# Residue replacements in a minibinder against a MarR family regulator

The target was a MarR family winged helix-turn-helix transcriptional regulator from an unclassified Exiguobacterium.

Target sequence: MDTAQVALQLNKKFDQLQLLLLEDYRHFVRFDLTPQSEAILNYVMSQSNTTPSEIGTAFRISPSAVTQVLNRLEADGFIQRRRADSDKRVTLVSLGKQGLEYQVTLAELTTHLSKTYYSQIDKRELNRLVTSLDQLIDVVTRVKEDNDGTR

Starting binder sequence: MSKLEKLKKLRDEIIELKKSGEGTPLEIGSKLMRKISDEQEILEDQEELYKEFFELMEIGDDKEAMELIFKSMEKAIEKIEKEIEKEEKQ

Backbone model:
């Protein structure tokens, strides 16, 4: 099977899995978040404290784009912003009350998926899937960086 | 229910969760964080606990992950007991 045929099957399987798991996701996750907003929220979850500048660098988006997303996330309670005690010119971004609830909800969804579905799959096969996805992510990242870097 | 009564109930629930010890680290941690999240309005800063829980999801060794979640429950109980003492003085 050539690469194009495999890519088509992969896309079809991603779509099929998303559809099958939609009910599970909707049961646990009851937030309206765009993919970009959710990605930035997940980044804030992974940091002790971060800054709008660090977010802009991590996601390679403009300061105005960062501000727009953070304003929306803060208005909905997913994040909070405060001045750093050590330097009032620095703004720190951390999870707000809705961001903390989102974090717990994701953990509950993950626990449910693991117990209900993933536990029925050989752990080695699950690990191989993770490794394959890592490779795909790495290739896409490198290609996008090469395209941006040659401009 | 008063803030003090809620704090005592929460502490006791976490103690019971720690004693039972049933489940995977993720299952136990999720139950802990659900209890903390449901009482966010009466709790002081629990940011470290949320951060520790997020880090738990990246630990591949179940024994190490279980040790972390038990430590996190002990820290949560201690912080809640300090809040109880503060509330009782008011």
């Amino acid at each position: 099977m050539d690469t194009a045929q495999v890519a088509l099957q992969l896309n079809k399987k991603f779509d099929q899995l998303q559809l099958l798991l939609l009910e599970d996701y909707r049961h646990f996750v009851r937030f309206d978040l765009t993919p970009q907003s959710e990605a930035i929220l997940n980044y804030v979850m992974s940091q002790s404290n971060t800054t709008p500048s660090e977010i802009g660098t991590a996601f390679r988006i403009s300061p105005s784009a960062v501000t727009q997303v953070l304003n929306r996330l803060e208005a909905d309670g997913f994040i909070q912003r405060r001045r750093a005690d050590s330097d009032k010119r620095v703004t720190l971004v951390s999870l707000g009350k809705q961001g903390l609830e989102y974090q717990v909800t994701l953990a509950e969804l993950t626990t449910h998926l693991s117990k209900t579905y993933y536990s029925q799959i050989d752990k080695r096969e699950l690990n191989r899937l993770v490794t394959s996805l890592d490779q795909l992510i790495d290739v896409v990242t490198r290609v996008k960086e090469d395209n941006d870097g040659t401009r | 229910m008063s803030k003090l009564e809620k704090l005592k109930k929460l502490r006791d629930e976490i103690i019971e969760l720690k004693k039972s010890g049933e489940g995977t680290p993720l299952e136990i941690g999720s139950k802990l964080m659900r209890k903390i999240s449901d009482e966010q309005e009466i709790l002081e800063d629990q940011e470290e606990l949320y951060k520790e829980f997020f880090e738990l999801m990246e630990i591949g060794d179940d024994k190490e992950a279980m040790e972390l979640i038990f430590k996190s429950m002990e820290k949560a109980i201690e912080k809640i007991e300090k809040e109880i003492e503060k509330e009782e003085k008011q």

All structures and outcomes were computed, and none was confirmed by experiment.

## D45N + F54N

Predicted affinity rose with D45N + F54N. Binder loop position 45 made no stable contact in either form. In the third helix, F54 had packed against target M45 and Q103, whereas the smaller, polar N54 only grazed them and S46. The contacts did not explain the gain, and neither replacement could be credited alone. Both entered the baseline.

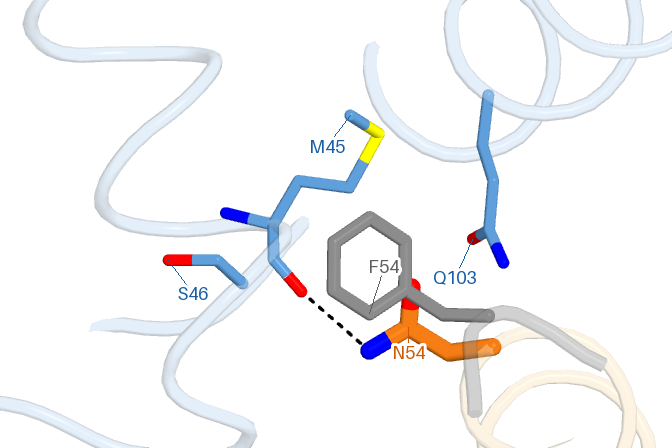
F54N beside target M45, S46 and Q103, with the old side chain gray, the new one orange and target residues blue. Each close-up shows one of several predicted models, with close polar atoms joined by dashes; the text goes by what most predictions agree on, which may be fewer bonds.

## Y50R + N54R

Grafting Y50R + N54R onto the baseline greatly loosened its predicted grip. Binder Y50 had rested on target L100 and made a backbone hydrogen bond with Q103, but the candidate could not be placed reliably. Two long, charged side chains may have suited this uncharged patch poorly.

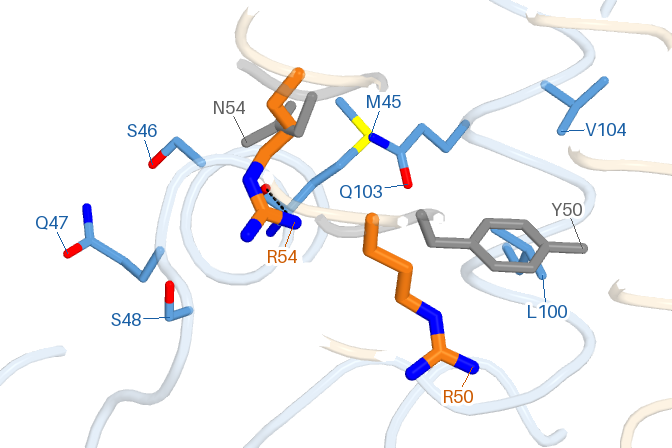
Y50R + N54R near target M45, S46, L100 and Q103.

## S37I

The S37I form was predicted to outperform the baseline and replaced it. In the binder's second helix, serine had hydrogen-bonded to target E101; isoleucine instead packed against K97, L100 and E101. Nearby, binder R34 traded its salt bridge with target E101 for a hydrogen bond to T105. Covering leucine and the carbon stems of the charged residues probably outweighed the lost polar contacts.

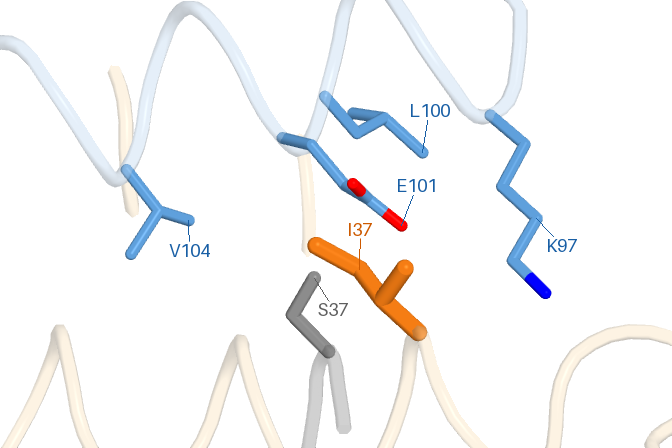
S37I beside target K97, L100, E101 and V104.

## E47G

The E47G candidate looked like a worse binder in the prediction. Binder loop residue E47 had only brushed target Q80, and glycine made no lasting contact. So small a change in contacts left the decline unexplained.

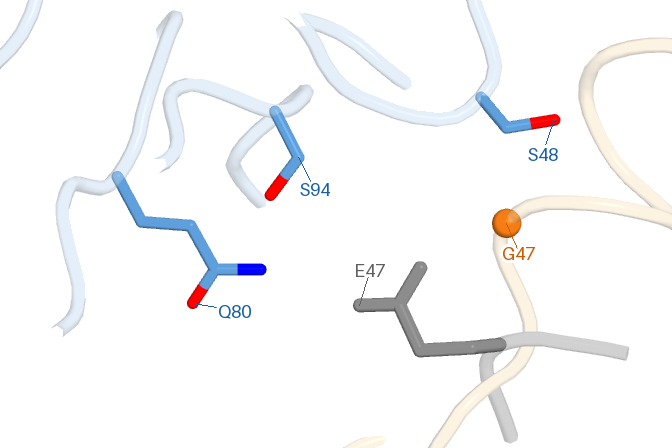
E47G near target S48, Q80 and S94.

## E44D

E44D left predicted binding about the same and was not retained. It shortened a binder loop side chain while preserving its charge, and neither form engaged the target consistently.

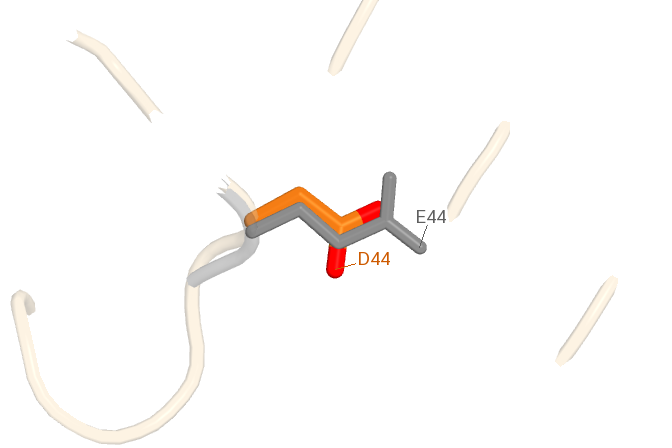
E44D, with no target residue close enough to be drawn.

## S30I

The modelled complex bearing S30I was about as tight as before, and the baseline stood. Isoleucine in the binder's second helix packed against target A107 and E108, which serine had scarcely reached. Hydrogen bonds from binder R34 to target T105 and binder N54 to target Q103 disappeared while other polar contacts formed, so gains and losses may have cancelled.

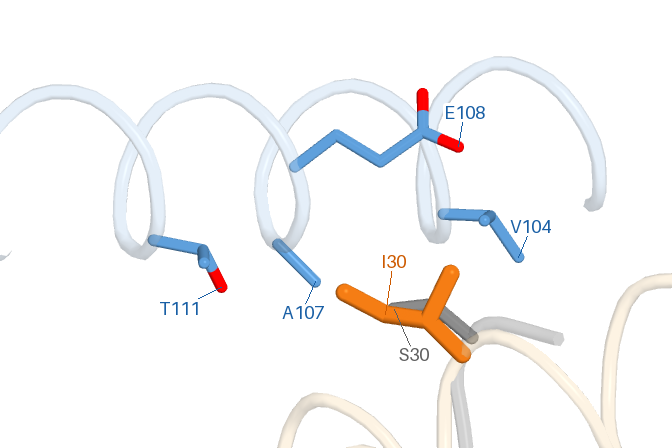
S30I beside target V104, A107, E108 and T111.

## F53M

Predicted affinity fell with F53M. The ring of F53, in the binder's third helix, had covered target Q103, V104 and A107; methionine merely skimmed Q103. Although binder M57 gained contact with target A107, a flexible chain apparently could not replace the broad aromatic surface.

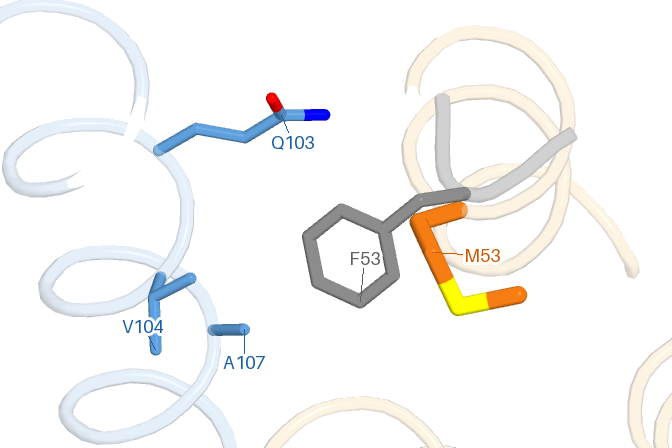
F53M against target Q103, V104 and A107.

## E27D

Introducing E27D weakened the binder's predicted hold. Aspartate kept the salt bridge from the second helix to target K115 but lost glutamate's packing against T111. Charge alone seemed insufficient: the extra methylene group probably supplied useful contact.

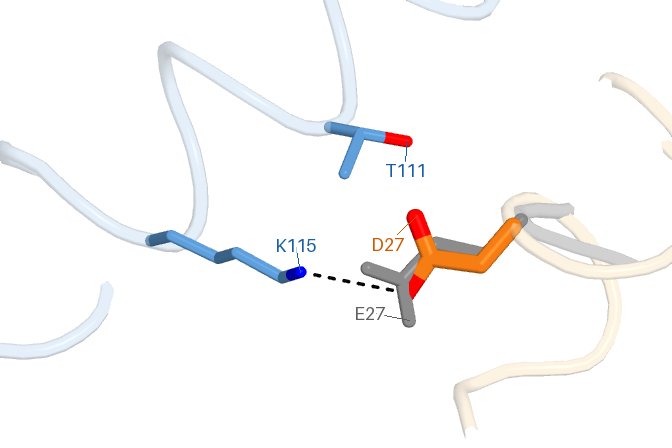
E27D beside target T111 and K115.

## R34F

The R34F form performed far worse than the baseline in the prediction. From the binder's second helix, R34 had packed on target V104, hydrogen-bonded to T105 and formed a salt bridge with E108. Phenylalanine lay against K97, L100 and E101 in a shifted pose, and binder L26 and E27 lost their packing. Arginine's polar contacts probably helped keep the helices aligned.

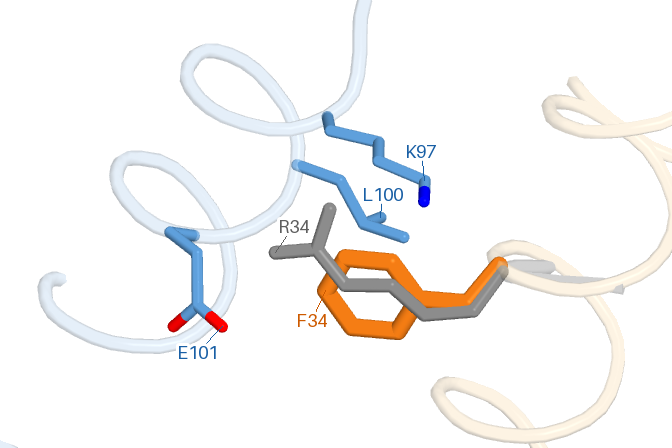
R34F near target K97, L100 and E101, with the old binder laid onto the new pose.

## L26F

The L26F candidate was predicted to be a poorer binder. Both side chains, in the second helix, packed against target A107 and T110, so the ring found no new partner. Binder R34 lost its bond to target T105, and binder I37 exchanged target K97 and E101 for V104. The added bulk may have disturbed the seating of the helix.

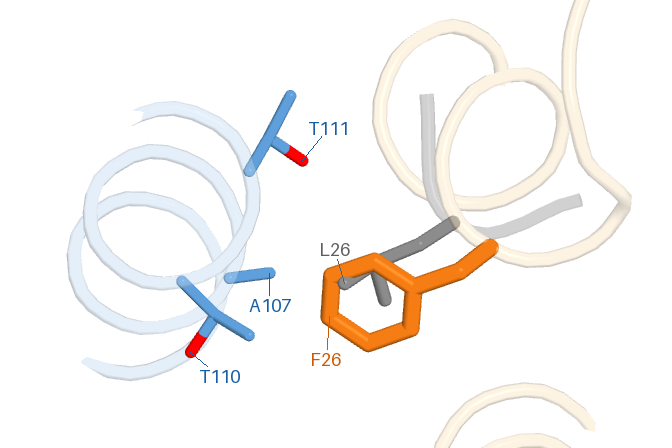
L26F against target A107, T110 and T111.

## R34D + I37L

R34D + I37L sharply weakened predicted binding, leaving no dependable pose. Aspartate put a negative charge where the binder faced target E101 and E108, making repulsion plausible. Leucine also changed the branching of the side chain that had covered target L100, and the two effects could not be separated.

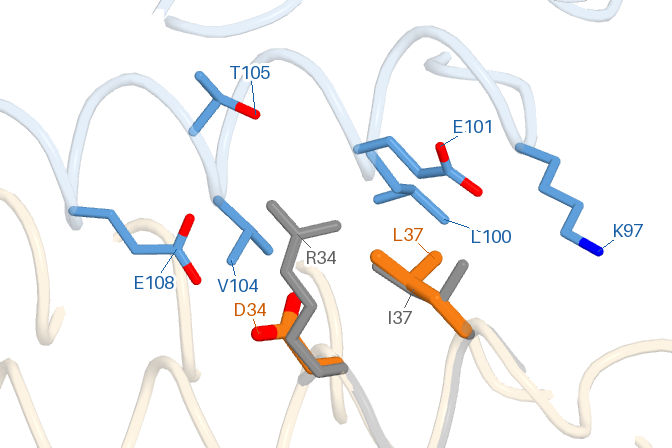
R34D + I37L laid onto the earlier pose, near target K97, L100, E101, V104, T105 and E108.

## R34G + M57F

The modelled complex bearing R34G + M57F was looser than the baseline complex. Glycine gave up arginine's polar contacts and scarcely met target V104. In the binder's third helix, F57 packed against target Q103, L106 and A107, improving on methionine's marginal contact. Any benefit from the ring was apparently outweighed, although neither replacement was tested alone.

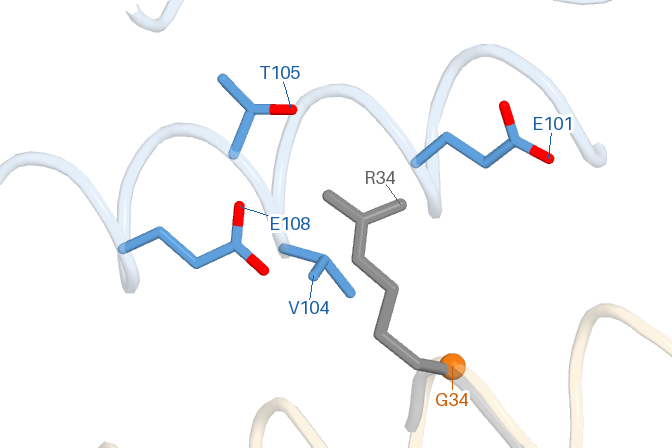
R34G near target E101, V104, T105 and E108.

## N54L

Predicted affinity dropped with N54L. In the current baseline, binder N54 hydrogen-bonded to target Q103; leucine replaced that bond with packing against M45. Together with the earlier move away from phenylalanine, this suggested that an amide served the position better than a hydrophobic group.

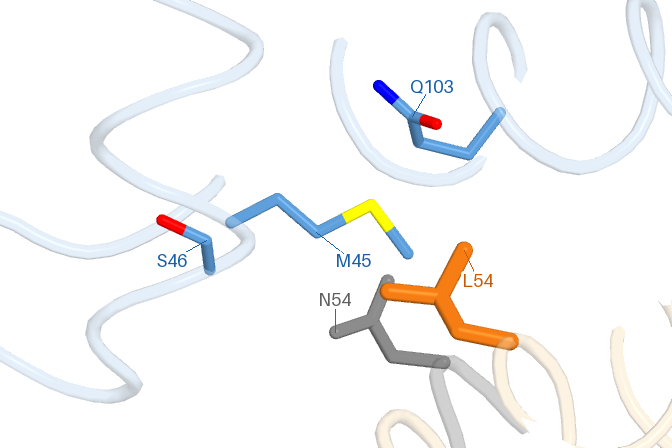
N54L beside target M45, S46 and Q103.

## S30L + I37R + K51N

Adding S30L + I37R + K51N greatly loosened the predicted grip, and no credible pose emerged. Binder S30 and K51 had made only glancing contacts. Arginine at binder position 37 brought charge to a packing site beside target L100 and the positive K97, a plausible but unisolated cause.

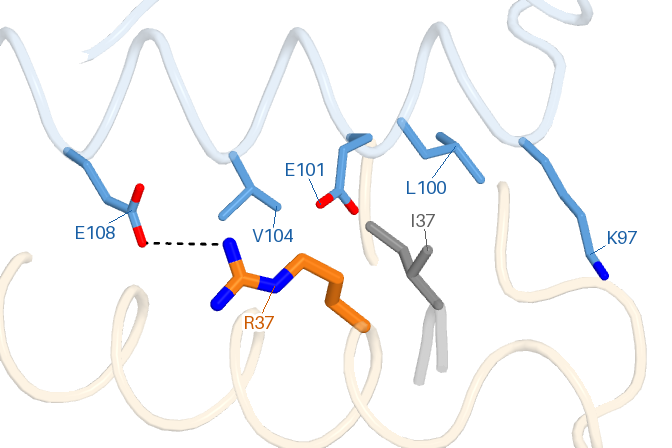
I37R near target K97, L100, E101, V104 and E108.

## E44D + E47G + Y50N

The E44D + E47G + Y50N form outperformed the baseline in the prediction, and all three replacements were carried forward. Where binder Y50 had packed on target L100, N50 nestled against M45, S48 and L95 and hydrogen-bonded to Q103 and the M45 backbone. Binder N54 also gained a bond to that backbone, while D44 and G47 made only faint contacts.

Alone, E44D had been neutral and E47G unfavorable. The new hydrogen bonds therefore pointed to Y50N, although the loop replacements might have helped in combination.

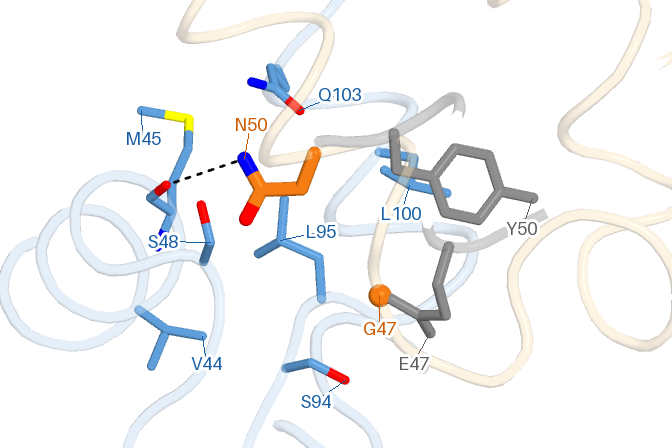
Y50N and E47G near target M45, S48, L95, L100 and Q103.

## N50F

The N50F candidate looked like a weaker binder in the model. Phenylalanine packed on target L100, as tyrosine had, and surrendered asparagine's hydrogen bonds. Binder N54 also lost its bonds to target S48 and Q103. This single replacement supported the inference that a compact amide suited position 50 better than a ring.

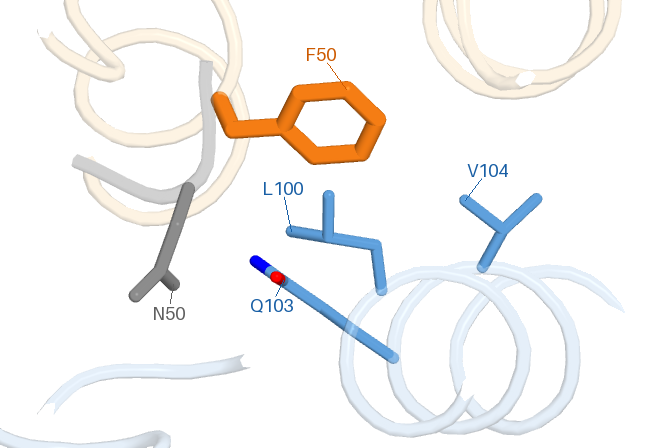
N50F near target L100, Q103 and V104, with the old binder laid onto the new pose.

## L43F

L43F strengthened predicted binding and joined the baseline. Neither side chain at this binder loop position made persistent contact with the target. Binder M33 and Q40 lost packing against target L100, and binder I37 against target K97, so the contacts did not account for the improvement.

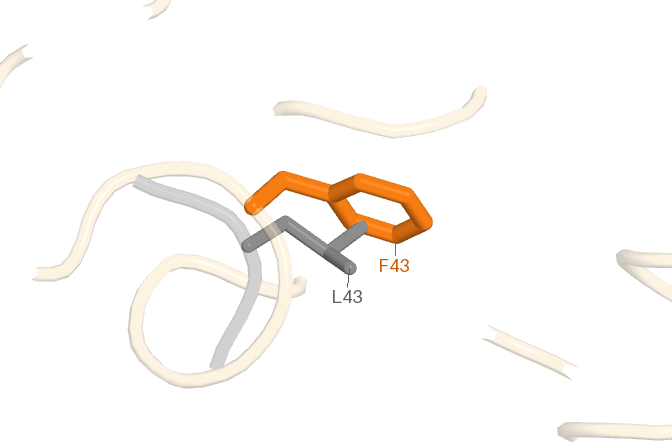
L43F, with no target residue close enough to be drawn.

## What the target favors in a binder

The best design carried S37I + L43F + E44D + D45N + E47G + Y50N + F54N. It had a confidently modelled interface and was predicted to bind far better than the starting binder.

Final binder sequence: MSKLEKLKKLRDEIIELKKSGEGTPLEIGSKLMRKIIDEQEIFDNQGELNKEFNELMEIGDDKEAMELIFKSMEKAIEKIEKEIEKEEKQ

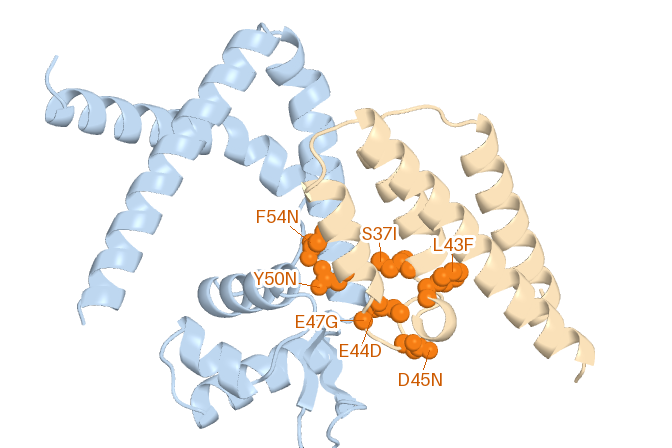
The final complex, with the target pale blue, the binder pale orange and side chains that differ from the start as orange spheres.

The predictions favored close packing along the target helix from K97 to K115: binder L26 against A107 and T110, I37 against L100 and E101, and aromatic F53 against Q103, V104 and A107. They also favored long, complementary charged side chains, with binder R34 reaching target E101, T105 and E108, and binder E27 reaching T111 and K115. At binder positions 50 and 54, they preferred small amides able to hydrogen-bond to target Q103 and the M45 backbone. Binder F43 helped for reasons that remained unclear.

The predictions disfavored extra bulk at binder position 26, a shorter acid at 27, methionine at 53, and hydrophobic replacements for N50 or N54. Every candidate lacking R34 fared worse, as did the combinations that put arginine at 37 or at 50 and 54.